# Side-chain replacements in a nanobody directed at a human MAM domain

The starting design was a 122-residue nanobody modelled against a MAM domain of human MAM and LDL-receptor class A domain-containing protein 1. Every structure and binding outcome described here came from computation rather than experiment.

Target sequence: QACGFEFDMCEWTSEASAGQISWMRTKAREIPAFESTPQQDQGGDDEGYYVWVGAKHGFTLNHLDSRAYLNSSVCHCLGKSCHLQFYYAMESSVLRVRLYNNKEEEIFWTYNISTHSQWVKADVLIPEDLKTFKIIFEGTLLSQRSFIALDHLWVYACGQ

Starting nanobody: QVQLVESGGGLVQAGGSLRLSCAASGRTSGIDEMAWFRRAPGKEREFVAAIDLPVGITYYTDSVKGRFTISRDHAKNTVSLQMNSLRPEDTAVYYCAALFWNWTNYEFEASWGQGTRVTVSA

The predicted pose of the binder on its target:
């Protein structure tokens, strides 16, 4: 159901070419302290895990290399409405949630306001006419100290 | 297919200004963002600036921050790059790009214009 990243990436996959940033499952206390990333997972555990993407030492902000993609498996909406719920923390970055549904229409939500190292819950209502879809989290870093962190990803009423 | 036409290049003295424009025509629906890249003699093409069309978020490479401003004219399908405080190292052919999200590969793909030359003399 919900992915807290405590053991693995669950159904979520992240791929990156050489030199491209990528979403990484990371223990909260192991992230360098100079980067305003959360020192605890969303449940308050500094030994807990979350996924994040952030600027690394020596990272060059090439516009195309500053983006990372985290993809869900296919979701079949089982109820009258489905929700994507997740927690995020971010600084100097853009998080975009995209829905892929085999149509040539763009459906997405954008988050770009600093959370100041705090976890914020998001609840996204999936359009009622979408019964089969994939979710893509797109992270874009805007500076050398940017990050986006995600935890507790859940698609309510999703099945196989 | 989208067609991109750049204009506004030319010769300018260091410290001067130029305004580049990029007009998009043809199949312009689905463009996620518009960008400028440049290629200096003997170098690879590099990113300069981009603007996200749905929200208007702008992106700049470090060497142009504070000097260049990307903007859009939504009514005319035009994206402009205002270049101030130009330096000789800004000399390059500037290319407009339209970036499309490819749902098969989950990547941006670019369509390119033919470029406009900017020369900044010392």
């Amino acid at each position: 159901q919900a992915c807290g990243f405590e053991f693995d990436m669950c159904e979520w996959t992240s791929e990156a070419s050489a030199g491209q940033i990528s979403w990484m499952r990371t223990k909260a206390r192991e992230i360098p302290a100079f980067e305003s990333t959360p020192q605890q997972d969303q449940g308050g555990d500094d030994e807990g895990y979350y996924v994040w993407v952030g600027a690394k030492h020596g990272f060059t902000l090439n516009h195309l290399d500053s983006r990372a993609y985290l993809n869900s498996s296919v979701c079949h909406c089982l109820g009258k409405s489905c929700h994507l719920q997740f927690y995020y923390a971010m600084e100097s970055s853009v998080l975009r949630v995209r829905l892929y549904n085999n149509k040539e229409e763009e459906i997405f939500w954008t988050y770009n306001i600093s959370t100041h190292s705090q976890w914020v819950k998001a609840d996204v209502l999936i359009p009622e006419d979408l019964k089969t879809f994939k979710i893509i989290f797109e992270g874009t870093l805007l500076s050398q100290r940017s990050f986006i962190a995600l935890d507790h990803l859940w698609v309510y009423a999703c099945g196989q | 297919q989208v067609q991109l036409v750049e204009s506004g290049g030319g010769l300018v003295q260091a410290g001067g200004s130029l305004r580049l424009s990029c007009a998009a025509s043809g199949r312009t629906s689905g463009i996620d963002e518009m960008a400028w890249f440049r290629r200096a003699p003997g170098k690879e093409r590099e990113f300069v600036a981009a603007i996200d069309l749905p929200v208007g978020i702008t992106y700049y490479t470090d060497s142009v921050k504070g000097r260049f401003t990307i903007s859009r004219d939504h009514a005319k399908n035009t994206v402009s790059l205002q270049m101030n405080s130009l330096r000789p190292e800004d000399t390059a052919v500037y290319y407009c790009a339209a970036l499309f999200w490819n749902w098969t590969n989950y990547e941006f793909e670019a369509s390119w214009g033919q470029g406009t030359r900017v020369t900044v003399s010392a």

Numbering is sequential along each chain and follows no antibody scheme. The nanobody lay across a set of target strands and their adjoining loops. Its acidic residues Asp32 and Glu33 (CDR1) and Asp52 (CDR2) faced the target's Arg67, Arg96 and Arg98. Binder Phe47, Ala50 and Tyr59 gathered around target His63, while the aromatic side chains of CDR3 covered a target surface including Tyr69, Tyr100 and Ile136. Each variant was made from, and compared with, the best design so far, termed the incumbent.

## 1. Ile57Tyr, Tyr59His, Trp103Leu and Tyr106Phe

All told, the Ile57Tyr, Tyr59His, Trp103Leu and Tyr106Phe variant was predicted to bind far more weakly. In CDR2, Ile57 had touched target Val94, and Tyr59 target His63, Thr140 and Leu142; the CDR3 pair had shared target Ile136. No reliable pose emerged, and the loss could not be assigned to any single replacement.

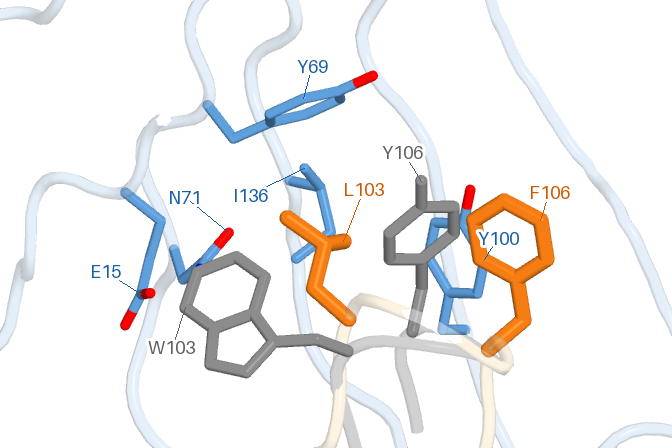
Trp103Leu and Tyr106Phe near target Tyr69, Tyr100 and Ile136, with the old binder overlaid on the new pose (old side chains gray, new orange, target blue). Throughout, dashed lines are the polar contacts of just the one model drawn; some don't hold up in repeat predictions, and the text doesn't count them.

## 2. Pro54Asp

The complex bearing Pro54Asp was predicted to be far looser than the incumbent's. This CDR2 proline had rested against target Phe108. The variant could not be placed with confidence, so its contacts offered no explanation.

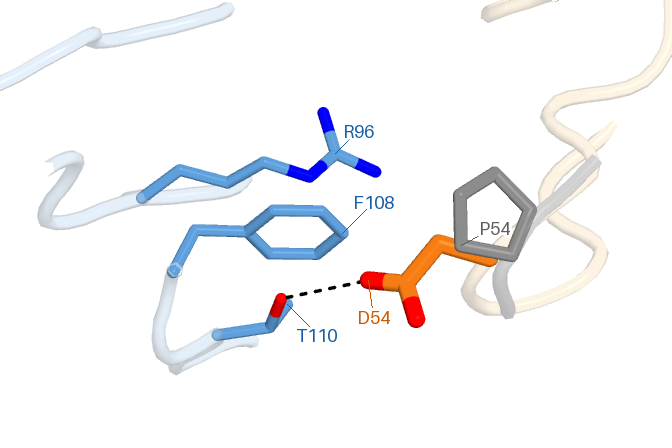
Pro54Asp beside target Arg96, Phe108 and Thr110.

## 3. Trp101Gln

Here Trp101Gln raised predicted binding, and the variant became the incumbent. The CDR3 tryptophan had lain against target Tyr69, Arg98 and Ile136, whereas glutamine touched Tyr69 and hydrogen-bonded to it. The pose shifted, bringing binder Val55 onto target Phe108 and binder Leu99 onto target Leu64, at the cost of binder Asp32's salt bridges. A smaller side chain may have let the nanobody settle more favorably.

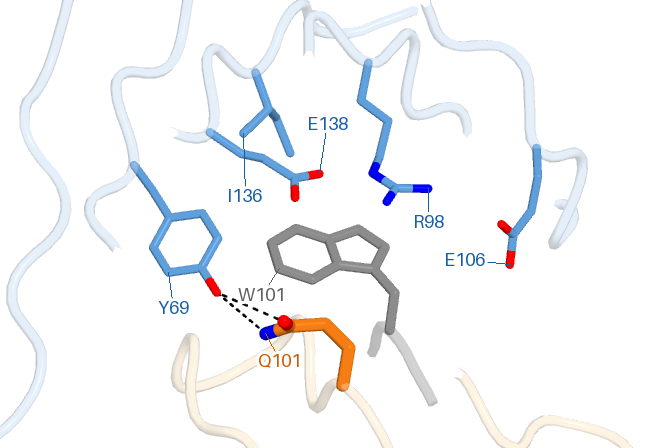
Trp101Gln among target Tyr69, Arg98 and Ile136.

## 4. Glu33Ala, Trp103Leu, Tyr106Phe and Glu107Lys

Overall, the Glu33Ala, Trp103Leu, Tyr106Phe and Glu107Lys variant bound far more weakly in the model, with no dependable pose. Alanine could not reproduce Glu33's hydrogen bond to target His63 or its salt bridge to target Arg67. That was a plausible cost, although inseparable from the CDR3 changes.

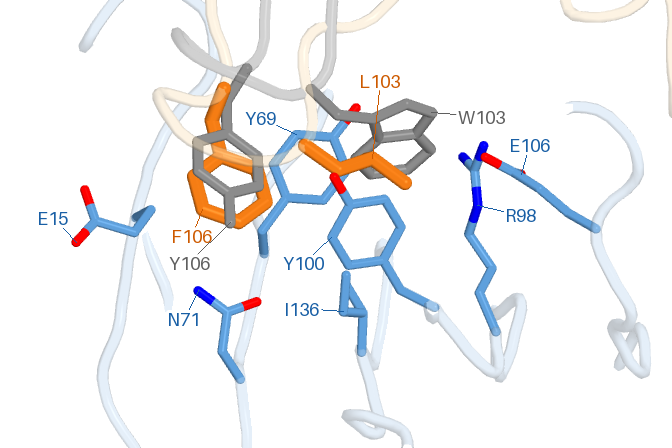
Tyr106Phe and Trp103Leu near target Tyr69, Asn71 and Tyr100.

## 5. Phe108Tyr

With Phe108Tyr, the modelled complex was about as tight as before, and the incumbent stayed. The CDR3 ring kept its contact with target Arg67 but left target Leu64, while binder Trp103 gained a hydrogen bond to target Glu106. These small changes may have offset each other.

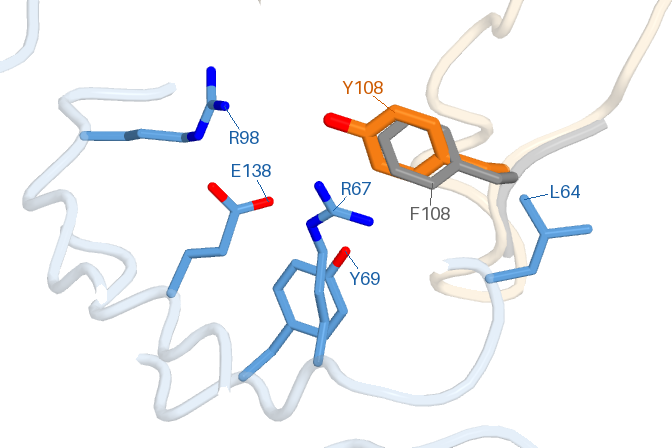
Phe108Tyr beside target Leu64 and Arg67.

## 6. Pro54Glu, Ile57Gln, Gln101Phe and Tyr106Asn

Together, Pro54Glu, Ile57Gln, Gln101Phe and Tyr106Asn sharply lowered predicted binding and left the pose uncertain. Polar side chains replaced those resting on target Phe108, Thr110 and Tyr69, while phenylalanine could not keep Gln101's hydrogen bond to Tyr69. Any of these changes could have contributed.

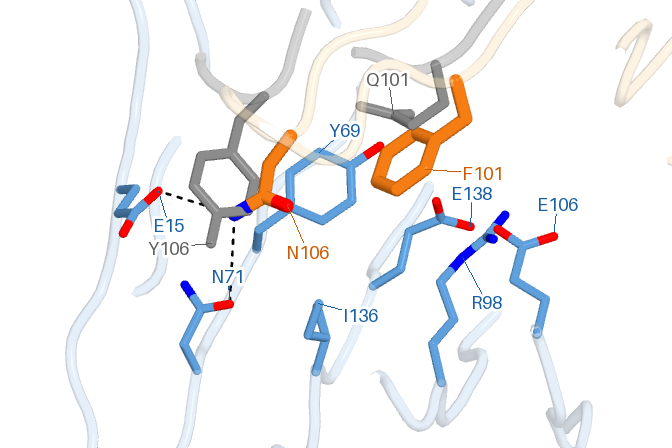
Tyr106Asn and Gln101Phe near target Tyr69, Asn71 and Arg98.

## 7. Ala50Leu

The Ala50Leu variant was computed to bind far more weakly. This CDR2 alanine had sat directly against target His63, where leucine probably lacked room, although no trustworthy pose was available to confirm crowding.

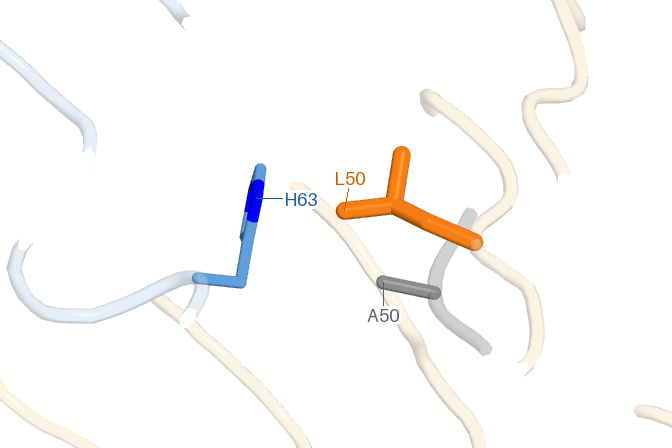
Ala50Leu beside target His63.

## 8. Glu33Gln, Asp52Met, Tyr106Ile and Phe108Tyr

The complex carrying Glu33Gln, Asp52Met, Tyr106Ile and Phe108Tyr was expected to be far looser, and its geometry was unresolved. The binder lost the charges that had paired with target Arg67 and Arg96, as well as a ring lying on target Tyr69. Since Phe108Tyr alone had been neutral, the other replacements were the likelier causes.

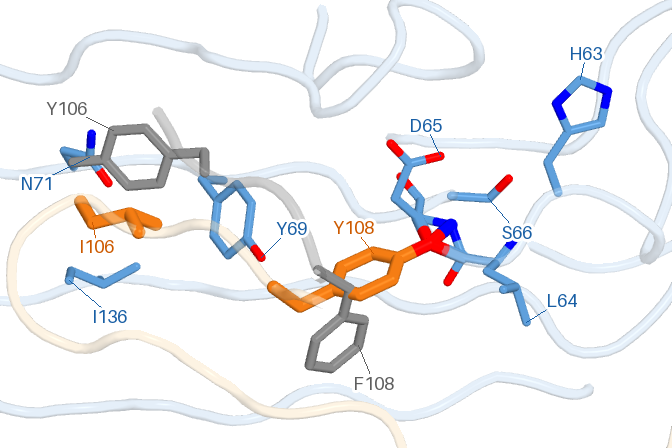
Tyr106Ile and Phe108Tyr with target His63, Leu64 and Tyr69.

## 9. Asp32Glu, Glu33Tyr, Pro54Asp and Trp103Leu

Here Asp32Glu, Glu33Tyr, Pro54Asp and Trp103Leu lowered predicted binding. In a shifted pose, binder Asp54 paired with target Arg96 and hydrogen-bonded to target Thr110. Binder Glu32 reached target Arg98 but lay near the target's acidic Glu106 and Glu138. Tyrosine at 33 exchanged the bonds to target His63 and Arg67 for contact with target Leu64, and leucine at 103 did not reach target Tyr69. The costs apparently outweighed the gains.

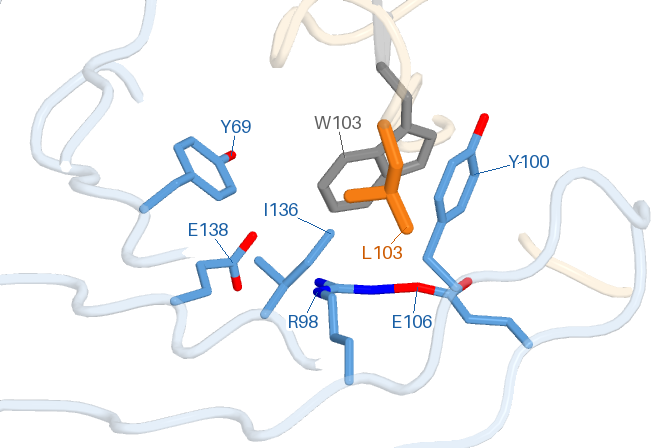
Trp103Leu among target Tyr69, Arg98, Tyr100 and Ile136.

## 10. Asp32Tyr, Asp52Asn, Tyr106Trp and Phe108Gln

All told, the Asp32Tyr, Asp52Asn, Tyr106Trp and Phe108Gln variant was predicted to bind far more weakly. It removed the charge paired with target Arg96 and the ring touching target Leu64 and Arg67. Without a credible pose, the cause remained open.

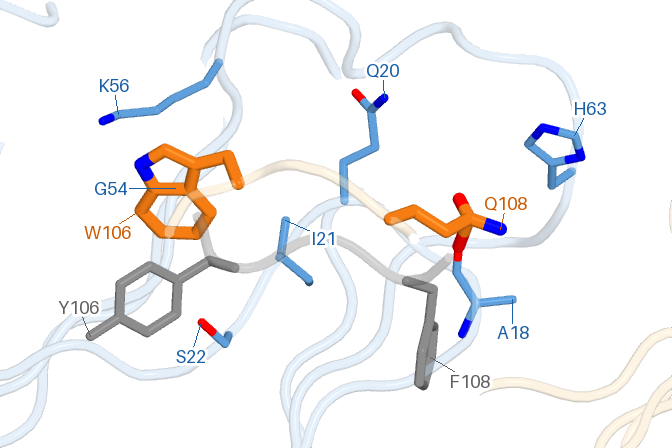
Tyr106Trp and Phe108Gln with target Gln20, Ile21 and His63, the old binder overlaid on the new pose.

## 11. Pro54Asp

The complex bearing Pro54Asp, now alongside Gln101, was predicted to be far tighter, and this variant became the incumbent. Aspartate kept the contact with target Phe108 while adding a salt bridge to target Arg96 and a hydrogen bond to target Thr110. The pose shifted, setting binder Val55, Ile57 and Tyr59 against target Val94, Leu142 and Leu61, respectively.

Variant 2 differed only in having Trp101, so the value of Asp54 depended on a residue in another loop. The bulky tryptophan may have prevented the seating that aspartate required.

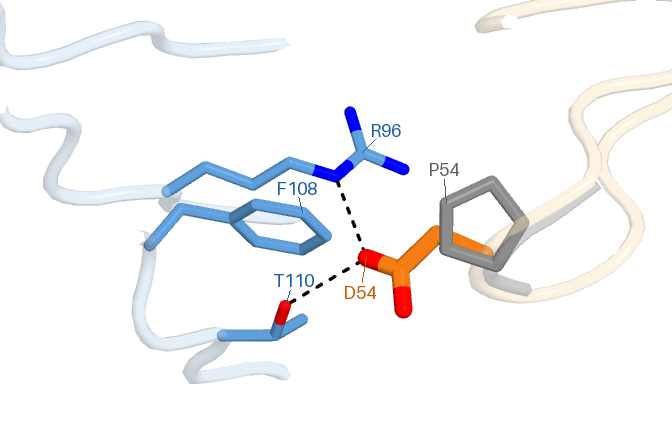
Pro54Asp with target Arg96, Phe108 and Thr110, the old binder overlaid on the new pose.

## 12. Gln101Leu, Trp103Leu, Thr104Glu and Tyr106Phe

Together, Gln101Leu, Trp103Leu, Thr104Glu and Tyr106Phe raised predicted binding, and all were carried forward. Gln101 had by then only grazed the target, whereas leucine packed against target Tyr69 and Arg98. Binder Glu104 hydrogen-bonded to target Tyr100. Binder Leu103 and Phe106 gave up hydrogen bonds to target Glu106 and Asn71 but stayed on target Ile136. CDR3 may have fitted this partly nonpolar surface better, although no replacement could be credited individually.

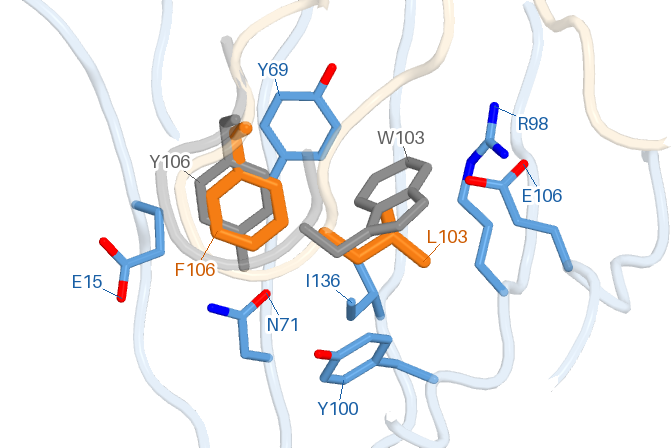
Trp103Leu and Tyr106Phe near target Tyr69, Tyr100 and Ile136.

## 13. Glu104Phe

On balance, the Glu104Phe variant bound about as well in the model and was not retained. Phenylalanine lost the hydrogen bond to target Tyr100 and scarcely reached that residue, suggesting that this CDR3 contact contributed little.

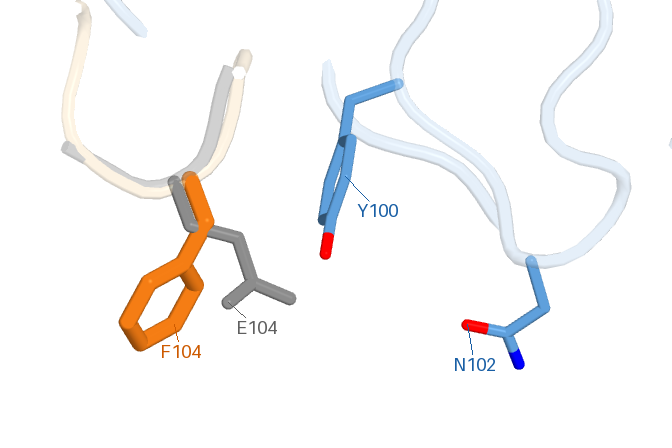
Glu104Phe beside target Tyr100 and Asn102.

## 14. Asp32Tyr

With Asp32Tyr, the predicted complex was far looser. In the incumbent, Asp32 had recovered its salt bridge to target Arg98. Tyrosine replaced this with packing and with hydrogen bonds to target Arg67 and Glu138, while CDR2 lost packing against target Val94, Arg96 and Thr110. The new contacts seemingly could not repay the lost charge and disturbed fit.

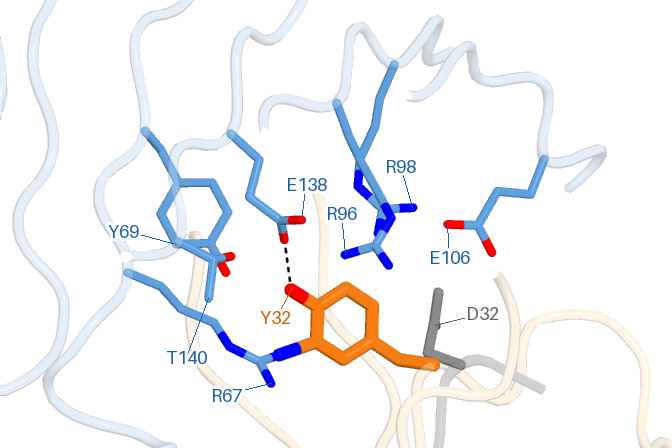
Asp32Tyr among target Arg67, Arg98 and Glu138.

## 15. Asp32Tyr, Ile57Tyr, Tyr59His and Glu104Val

Here Asp32Tyr, Ile57Tyr, Tyr59His and Glu104Val greatly lowered computed binding. The salt bridge to target Arg98 again disappeared, and histidine at 59 traded a hydrogen bond with target Arg67 for one with the backbone of target Leu61. Binder Tyr57 and Val104 kept their predecessors' packing partners. Given variant 14, Asp32Tyr may have sufficed to cause the decline.

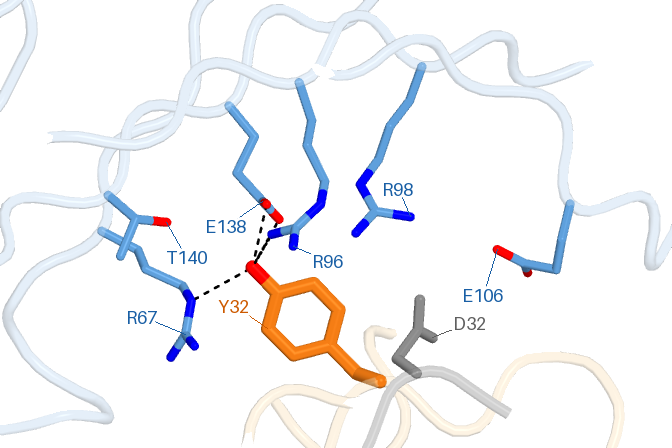
Asp32Tyr with target Arg67, Arg96, Arg98 and Glu138.

## 16. Leu103Ile

The Leu103Ile variant was expected to bind more weakly. Isoleucine held target Tyr100 and Ile136 but lost target Arg98. Since these isomers are similarly hydrophobic, branching closer to the backbone probably suited this CDR3 site less well.

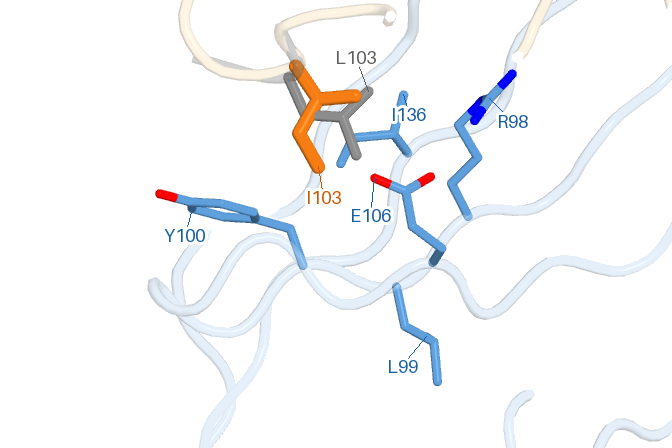
Leu103Ile near target Arg98, Tyr100 and Ile136.

## 17. Asp32Glu, Glu33Leu, Asn102Thr and Glu104Arg

The complex carrying Asp32Glu, Glu33Leu, Asn102Thr and Glu104Arg was modelled as far looser. Binder Glu32 paired with target Arg67 and Arg98, but leucine at 33 abandoned the bonds to target His63 and Arg67 and rested on target Leu64. CDR2 also lost contact with target Val94. Binder position 102 made no steady contact in either form and Arg104 only brushed target Tyr100, making the CDR1 changes the likelier cause.

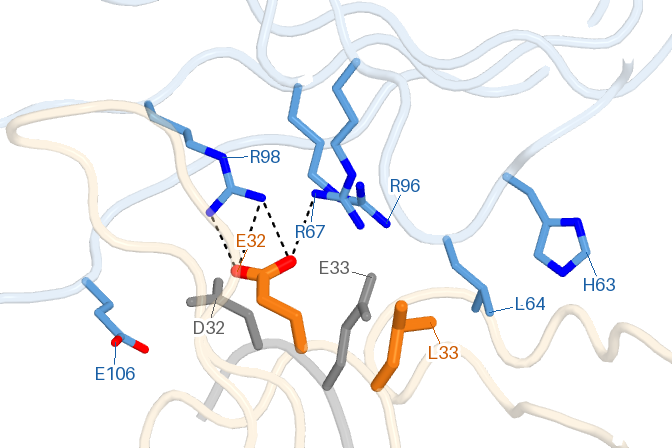
Asp32Glu and Glu33Leu near target His63, Leu64, Arg67 and Arg98.

## 18. Asp54Gln

Here Asp54Gln sharply lowered predicted binding. Glutamine still lay against target Arg96 and Phe108 but formed neither the salt bridge nor the hydrogen bond to target Thr110, and binder Val55 and Ile57 left target Val94. The short, charged side chain thus appeared to secure the neighboring CDR2 contacts as well.

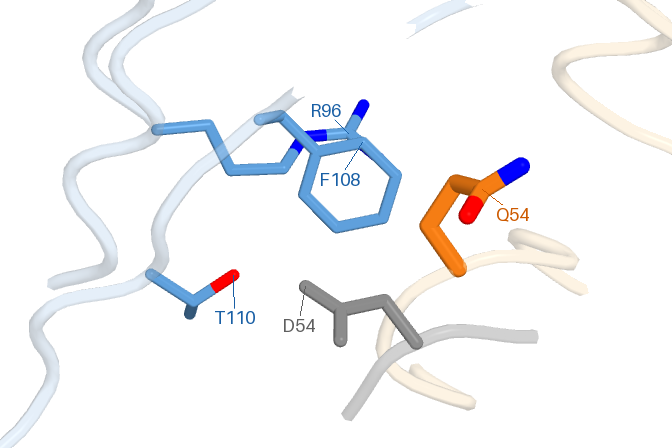
Asp54Gln beside target Arg96, Phe108 and Thr110.

## 19. Glu33Tyr

All told, the Glu33Tyr variant was predicted to bind far more weakly. Tyrosine hardly met the target, forfeiting the hydrogen bond to target His63 and the salt bridge to target Arg67, and the binder's framework Phe47 moved from His63 to target Leu64. This single replacement supported the inference that losing Glu33 had harmed the earlier combinations.

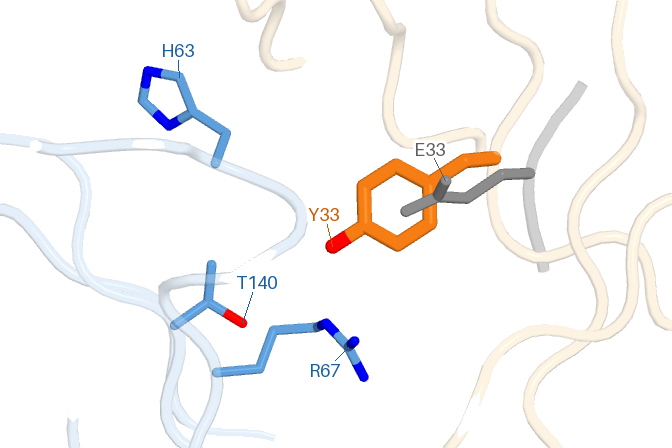
Glu33Tyr near target His63, Arg67 and Thr140.

## The preferred design and the target's requirements

Variant 12 was the best overall, with a confidently modelled interface and far stronger predicted binding than the starting design. It differed from the start by Pro54Asp, Trp101Leu, Trp103Leu, Thr104Glu and Tyr106Phe.

Final nanobody: QVQLVESGGGLVQAGGSLRLSCAASGRTSGIDEMAWFRRAPGKEREFVAAIDLDVGITYYTDSVKGRFTISRDHAKNTVSLQMNSLRPEDTAVYYCAALFLNLENFEFEASWGQGTRVTVSA

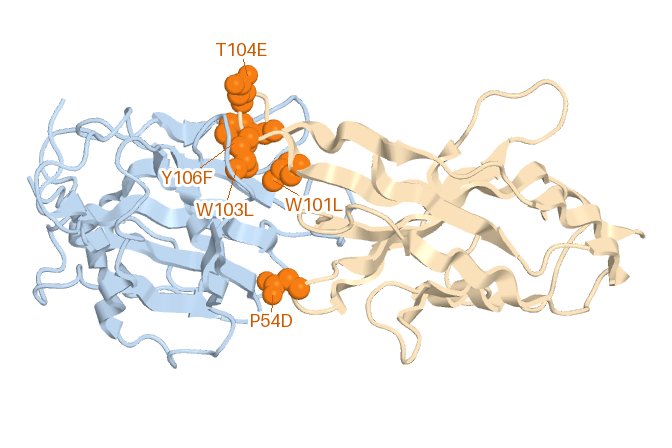
The whole final complex, with the target pale blue, the binder pale orange and side chains differing from the start as orange spheres.

The predictions favored acidic binder residues opposite the target's arginines: Asp32 against Arg98, Glu33 against Arg67 and nearby His63, and Asp52 and Asp54 against Arg96. Single replacements supported positions 32, 33 and 54, whereas Asp52 was changed only in combinations. Around these charges, the favored binder placed Val55 and Ile57 on target Val94, and Phe47, Tyr59 and Phe108 around target His63. Its Leu101, Leu103 and Phe106 gave nonpolar cover to the strand surface bearing target Tyr69, Tyr100 and Ile136, while binder position 104 accepted either glutamate or phenylalanine.

The predictions disfavored neutralizing the acids that faced arginine, even in exchange for new aromatic contacts. They also argued against leucine in place of the small Ala50, isoleucine at 103, and tryptophan at 101, particularly alongside Asp54.